The target is a bacterial plasmid stabilization system protein.

Target sequence: MEMKWTSKALSDLARLYEFLAPVNKPAAARAVQALTKAPTILLTNPRIGEQLFQFEPREVRRILVGEYEVRYEIQDSIINVLRLWHNREDR

Starting nanobody (VHH), numbered sequentially along the chain: EVQLLESGGGEVQPGGSLRLSCAASGFTFDDNFMHWYRQAPGKQREWVSTILDEGFTIYAESVKGRFTISRDNAKNTLYLQMSSLRAEDTAVYYCARSSVYNPSELVWGQGTLVTVKP

This is the structural model for those sequences.
Amino acid sequence: MEMKWTSKALSDLARLYEFLAPVNKPAAARAVQALTKAPTILLTNPRIGEQLFQFEPREVRRILVGEYEVRYEIQDSIINVLRLWHNREDR
Amino acid sequence: EVQLLESGGGEVQPGGSLRLSCAASGFTFDDNFMHWYRQAPGKQREWVSTILDEGFTIYAESVKGRFTISRDNAKNTLYLQMSSLRAEDTAVYYCARSSVYNPSELVWGQGTLVTVKP
């Protein structure tokens, strides 16, 4: 299994950092670190996320990391990180 | 040598609560992901929850809102607080550890049996 990040996912990560950093920079850094590390559990457990069947035939799933949501796709031997949100954000 | 020793399993009524513990030794507890898995009779082992080294938590949908994973780094101990237990939660529960460097290499405990009486 190999992991890739879409440009939207990277932009989401930057947005989440920029939102929290003015209030609490150490917490913003920890959140970014957690969000970059947590998807690695998918390399051994790719199907632990809740499947989002509206994307079929694409296998798209989500996991919650603390108060954050990570949406990802499984395609062959690749996990694509698609989007990240805080739970209180509109999607 | 890495050791993980689960405890706290037992019999409980539906709707009841139980707290599992996992005592860890032989590694730097703070620098690892810690996990709970479970295996019901005749079924494959399934992931339940993960807590990252920074304390962020991830839950299987089937347990979200009912189970709480936590860690006490001073005691090198992982916990799983289970509430609103159901018959389908009956399983052997396993503590597991993984490294950020080799996340596919899990080290397992011996397991502790949780039985939710029908």
């Amino acid at each position: 299994m190999e992991m890739k990040w879409t440009s939207k996912a990277l932009s989401d990560l930057a947005r989440l950092y920029e939102f929290l950093a003015p209030v609490n920079k150490p917490a913003a850094a920890r959140a970014v670190q957690a969000l970059t590390k947590a998807p690695t559990i998918l390399l051994t457990n790719p199907r632990i996320g809740e499947q989002l069947f509206q994307f079929e035939p694409r296998e798209v799933r989500r996991i919650l990391v603390g108060e954050y949501e990570v949406r990802y796709e499984i395609q062959d031997s690749i996990i694509n990180v698609l989007r990240l949100w805080h739970n209180r954000e509109d999607r | 040598e890495v050791q993980l020793l689960e405890s706290g399993g037992g019999e409980v009524q539906p709707g009841g609560s139980l707290r599992l513990s996992c005592a860890a030794s032989g590694f730097t507890f703070d620098d690892n992901f810690m996990h709970w898995y479970r295996q019901a009779p005749g079924k494959q082992r399934e992931w339940v929850s993960t807590i990252l080294d920074e304390g962020f938590t991830i839950y299987a949908e089937s347990v979200k809102g009912r189970f709480t994973i936590s860690r006490d780094n001073a005691k090198n101990t992982l916990y799983l607080q289970m509430s609103s237990l159901r018959a389908e939660d009956t399983a052997v529960y396993y503590c597991a550890r993984s490294s950020v460097y080799n996340p596919s290499e899990l080290v397992w405990g011996q397991g502790t049996l949780v039985t939710v009486k029908p």

All structures and binding outcomes here are computed predictions, not experimental measurements.

## Step 1: I58D

Binder I58, in CDR2, rests against V65 on a target strand. With I58D, predicted affinity falls far below that of the starting design, which remains the incumbent, or best design so far. The variant cannot be placed reliably on the target, so its contacts are unknown. A charged carboxylate is probably costly to bury against a hydrophobic surface.

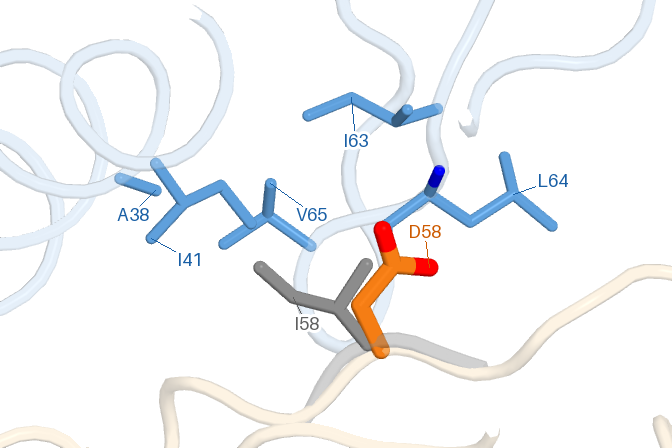
I58D laid onto the earlier pose, with the old side chain gray, the new one orange and target A38, I41, I63, L64 and V65 blue. These views use one predicted model apiece and draw its polar contacts as dashes; the text goes by what most predictions agree on, which may be fewer bonds.

## Step 2: F33L

In CDR1, binder F33 lies against K37 on a target helix. The computed result for F33L is much tighter binding, and the substitution is carried forward. L33 only grazes target K37, T40 and I41, but binder L52 now meets target K37, and binder E54 meets target R30 and Q33. Removing the bulky ring may let CDR2 settle closer to the helix.

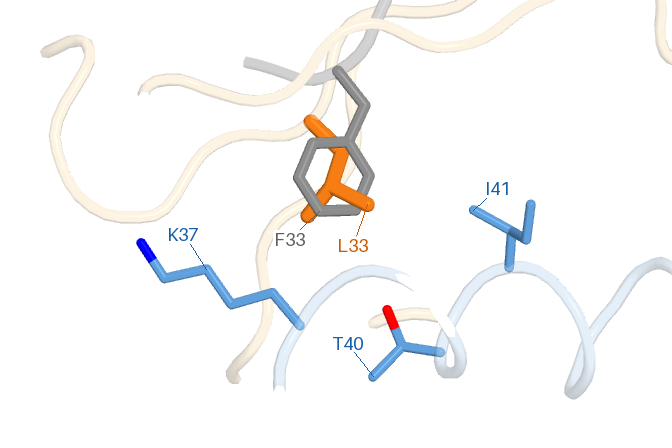
F33L with target K37, T40 and I41.

## Step 3: S98Q

Binder S98, in CDR3, has no consistent partner on the target. Under S98Q, predicted affinity rises, and this variant becomes the incumbent. Q98 lies against target T40 and hydrogen-bonds to its backbone and to target T44. Binder L33 and H35 gain contact with target T40 and I41, respectively, while binder I58 leaves I41. Glutamine appears to span a gap that serine cannot.

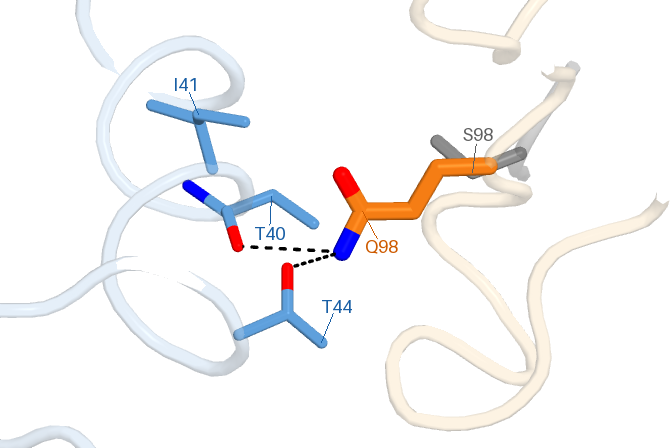
S98Q with target T40, I41 and T44.

## Step 4: Q98T

Threonine replaces the binder glutamine that hydrogen-bonds to target T40 and T44. Relative to the incumbent, modelled binding deteriorates sharply, so Q98 stays. T98 holds no lasting contact, and binder L33 loses its packing against T40. Although polar, threonine is probably too short to reach the same partners.

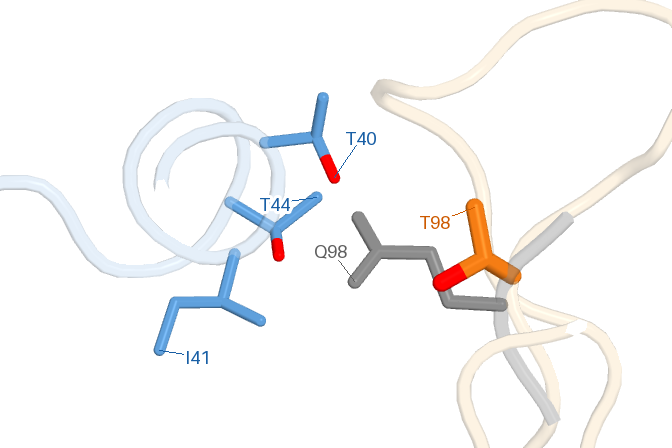
Q98T with target T40, I41 and T44.

## Step 5: T57N

Binder T57, in CDR2, shares a backbone-to-backbone hydrogen bond with G66 in a target loop. For T57N, the predicted verdict is favorable, and it joins F33L+S98Q in the incumbent. N57 keeps that bond, and a backbone hydrogen bond appears between binder D30 and target K37. Binder D53 loses its salt bridge to K37, while binder Y37 and E54 lose packing against target N45 and R30, respectively. These contacts do not clearly explain the gain, which may reflect a shift in loop shape.

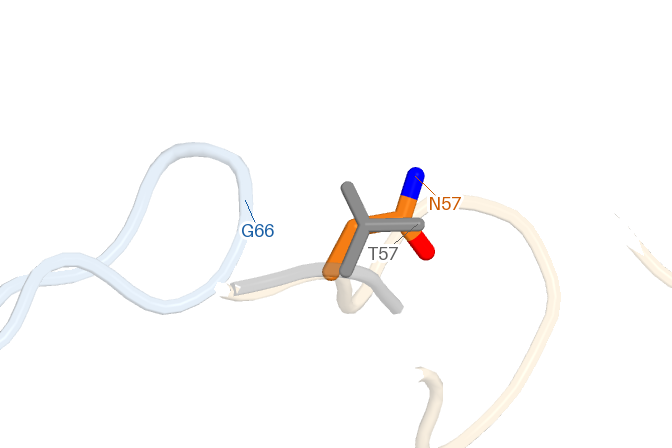
T57N with target G66.

## Step 6: N32E

Binder N32, in CDR1, only brushes target K37. The N32E variant matches the incumbent in predicted affinity and is not adopted. E32 likewise just skims the lysine, suggesting that this position is too peripheral to exploit the opposite charges.

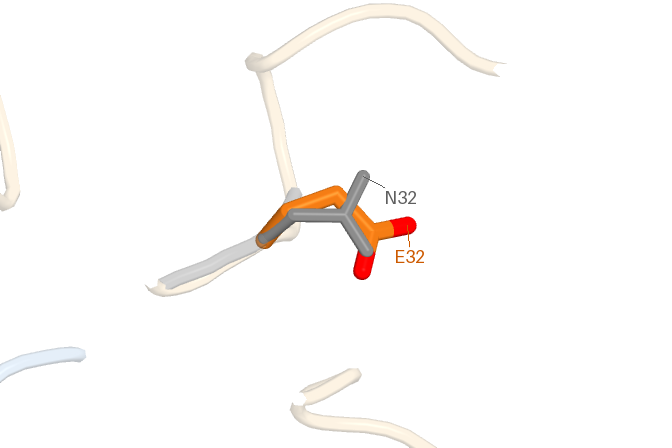
N32E, with no target residue near enough to be drawn.

## Step 7: I58H

In the incumbent, binder I58 sits against I63 and V65 of the target strand. Computed binding for I58H is far weaker, and isoleucine is retained. H58 contacts target I48 instead. New contacts form nearby, including a backbone hydrogen bond between binder G55 and target G66, but binder D30, H35 and Y37 lose interactions with target K37, I41 and N45, respectively. The flat, polar ring seems to fit the aliphatic patch poorly.

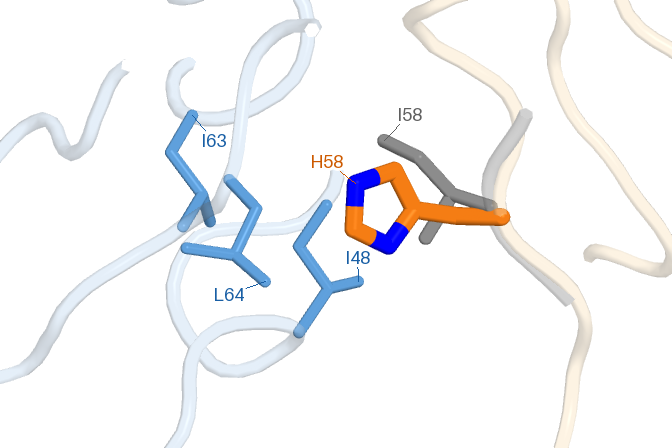
I58H, with the old binder laid onto the new pose beside target I48, I63 and L64.

## Step 8: L33V

Valine shortens binder L33, which now nestles against target T40 and I41. Under L33V, expected affinity moves downward, and the incumbent stands. V33 touches target K37 instead, and binder D30 loses its bond to that lysine. Binder Q98 trades its packing and backbone bond at T40 for a different hydrogen bond to the same residue. Valine likely lacks the reach to fill the space leucine occupies.

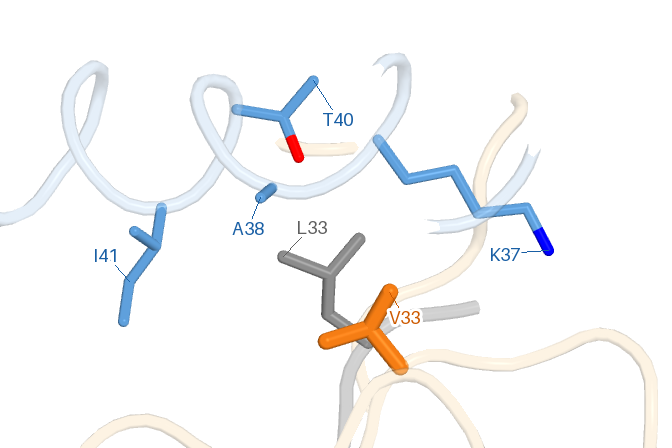
L33V with target K37, A38, T40 and I41.

## Step 9: V100S

Binder V100, in CDR3, leans on target K37. With V100S, predicted binding deteriorates greatly relative to the incumbent, so valine stays. S100 finds no stable partner, and binder D30 and L33 lose their contacts with target K37 and I41, respectively. Valine probably covers the hydrocarbon stem of the lysine in a way that small, polar serine cannot.

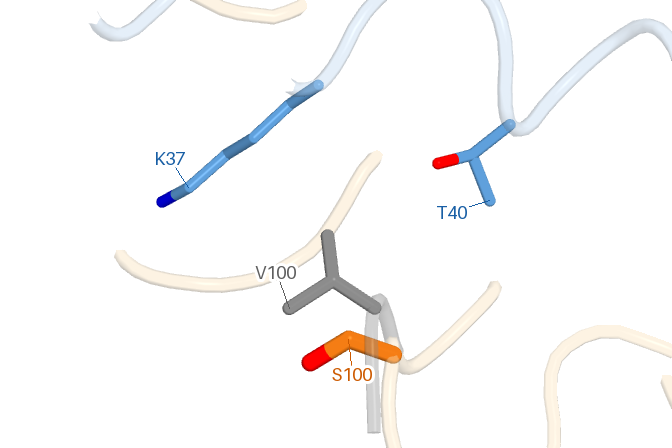
V100S with target K37 and T40.

## Step 10: D53G

Binder D53, in CDR2, makes only glancing contact with target R30 in the incumbent. The computed verdict on D53G is strongly unfavorable, and aspartate is kept. G53 has no persistent contact, although binder F56 and L106 gain packing against target R30 and T44, respectively. The contacts do not account for the loss. Glycine may loosen the loop, or the missing charge may reduce attraction to target R30 and K37.

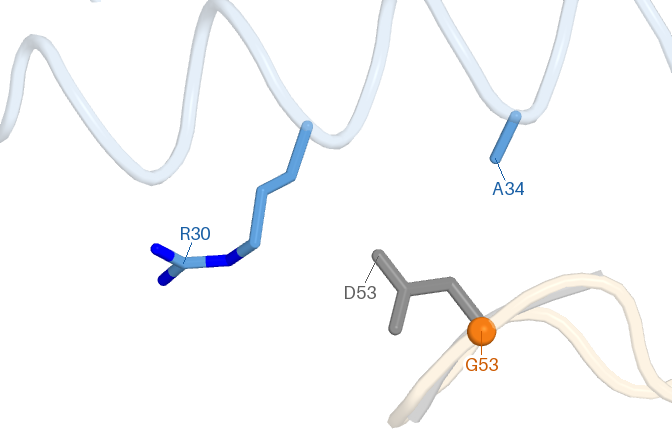
D53G with target R30 and A34.

## Step 11: L33Q

A polar amide replaces binder L33, the hydrophobic neighbor of target T40 and I41. The L33Q variant has lower predicted affinity than the incumbent and is set aside. Q33 hydrogen-bonds to target T40 and the K37 backbone. Among other shifts, binder Q98 loses its bond to target T44, binder D30 its bond to K37, and binder L52 its contact with target A38. The new bonds apparently do not repay the lost packing and the cost of burying an amide.

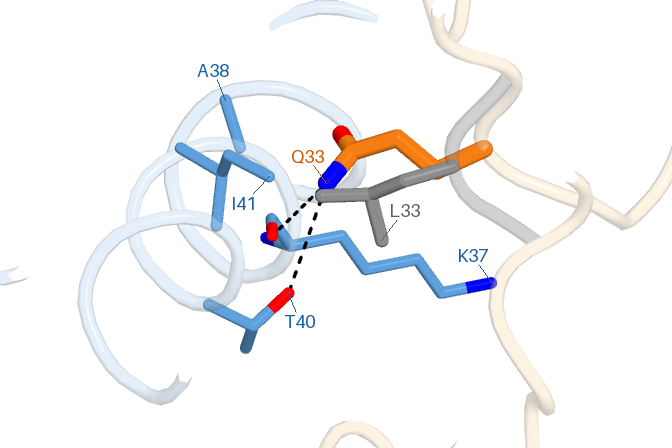
L33Q with target K37, A38, T40 and I41.

## Step 12: F56Y

Binder F56, in CDR2, bridges target helix residues A31 and A34 and strand residues V65 and Y68. Computed binding for F56Y is essentially unaltered, and F56 remains. Y56 touches the same residues, which suggests that the ring does the work and the hydroxyl adds little.

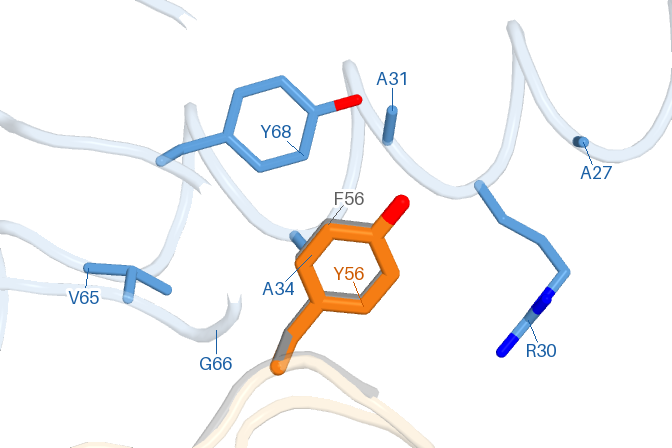
F56Y with target A27, R30, A31, A34, V65, G66 and Y68.

## Step 13: I58R

Arginine brings length and positive charge to the site where binder I58 meets target I63 and V65. Under I58R, modelled affinity drops steeply, leaving the incumbent in place. R58 lies against target I48 and hydrogen-bonds to the target L64 backbone, while several CDR1 contacts with the helix are lost or rearranged. Taken with aspartate and histidine, this points to a need for a nonpolar side chain here.

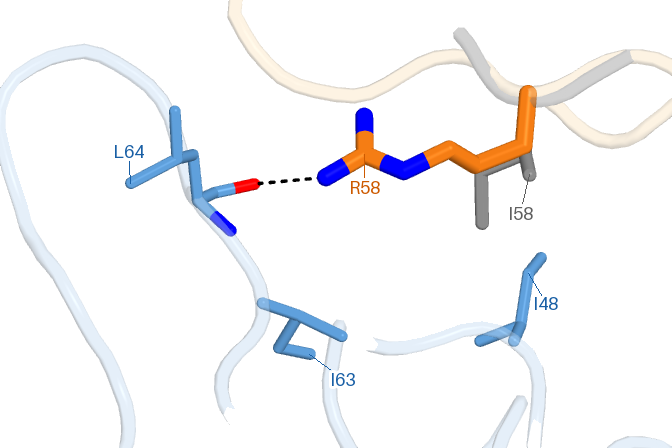
I58R, with the old binder laid onto the new pose beside target I48, I63 and L64.

## Step 14: Q98N

Asparagine keeps the amide with which binder Q98 engages target T40 and T44, on a chain one carbon shorter. Relative to the incumbent, predicted binding deteriorates severely, and Q98 is retained. N98 makes no regular contact, and binder L33 and L52 lose packing against target I41 and A38, respectively. The amide seems useful only when it can reach the helix.

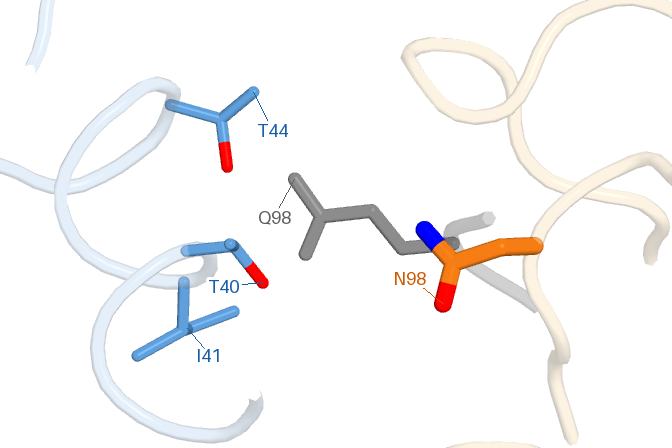
Q98N with target T40, I41 and T44.

## Step 15: Q98E

Glutamate preserves the length of binder Q98 but replaces the amide that bonds to target T40 and T44 with a carboxylate. The modelled verdict on Q98E is highly unfavorable, and the incumbent is unchanged. No dependable bound structure emerges. Plausibly, glutamate cannot donate the hydrogen bond that a backbone carbonyl requires, and its charge is costly to bury.

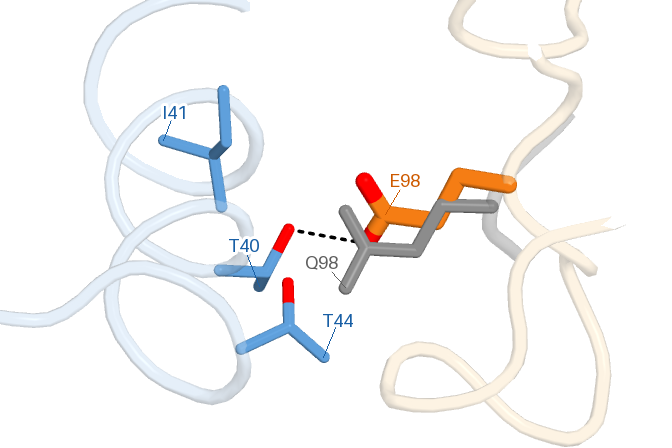
Q98E with target T40, I41 and T44.

## Step 16: P103W

Binder P103, in CDR3, rests on target L43. For P103W, computed binding is much weaker, so proline stays. The variant's placement is too uncertain to assign contacts. The large indole may not fit, or the loop may depend on the rigidity of proline.

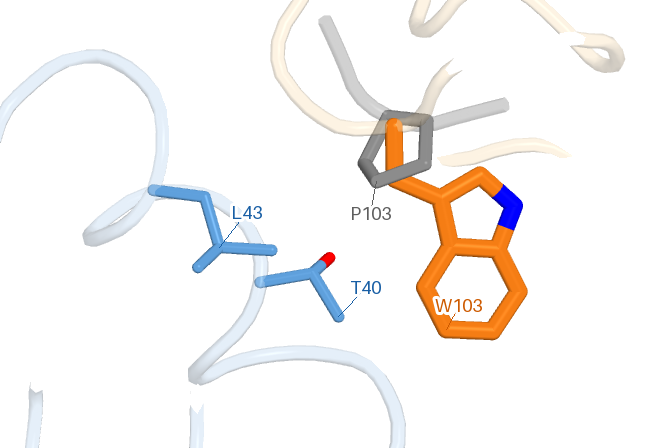
P103W with target T40 and L43.

## Best design and predicted preferences

The best design of the series is F33L+T57N+S98Q, with a confidently modelled interface and far better predicted binding than the start.

Final sequence: EVQLLESGGGEVQPGGSLRLSCAASGFTFDDNLMHWYRQAPGKQREWVSTILDEGFNIYAESVKGRFTISRDNAKNTLYLQMSSLRAEDTAVYYCARQSVYNPSELVWGQGTLVTVKP

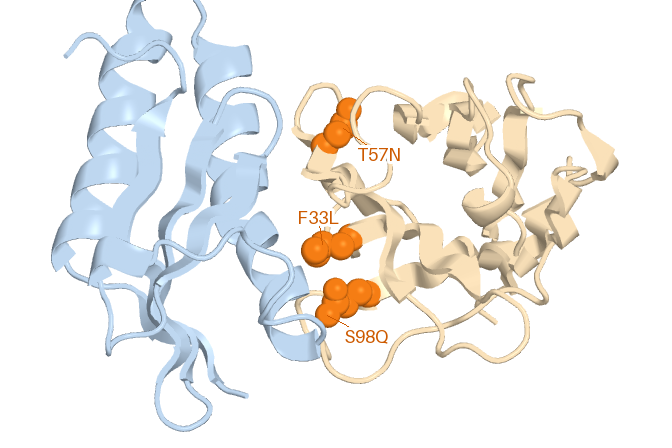
The whole final complex, with the target pale blue, the binder pale orange and the side chains changed by F33L+T57N+S98Q as orange spheres.

The predictions favor a binder that covers the target's helical face and neighboring strands with closely fitting, mostly nonpolar side chains. On the strand side, they favor binder I58 against target I63 and V65, and either phenylalanine or tyrosine at binder position 56. Along the helical face, they favor binder L33 against target T40 and I41, binder V100 against target K37, and binder P103 against target L43. Binder position 98 appears to need both the reach and the amide of glutamine to bond with target T40 and T44.

Binder N57 and D53 are also preferred, for reasons the contacts leave unclear. Binder D30, H35, Y37, W47 and L52 contribute modelled contacts but are not varied here.

The predictions disfavor polar or charged residues at binder position 58, shorter or acidic ones at 98, and aromatic, shorter or polar ones at 33. They also count against glycine at 53, serine at 100 and tryptophan at 103. In these models, new hydrogen bonds help when they add to existing hydrophobic packing, but not when they replace it.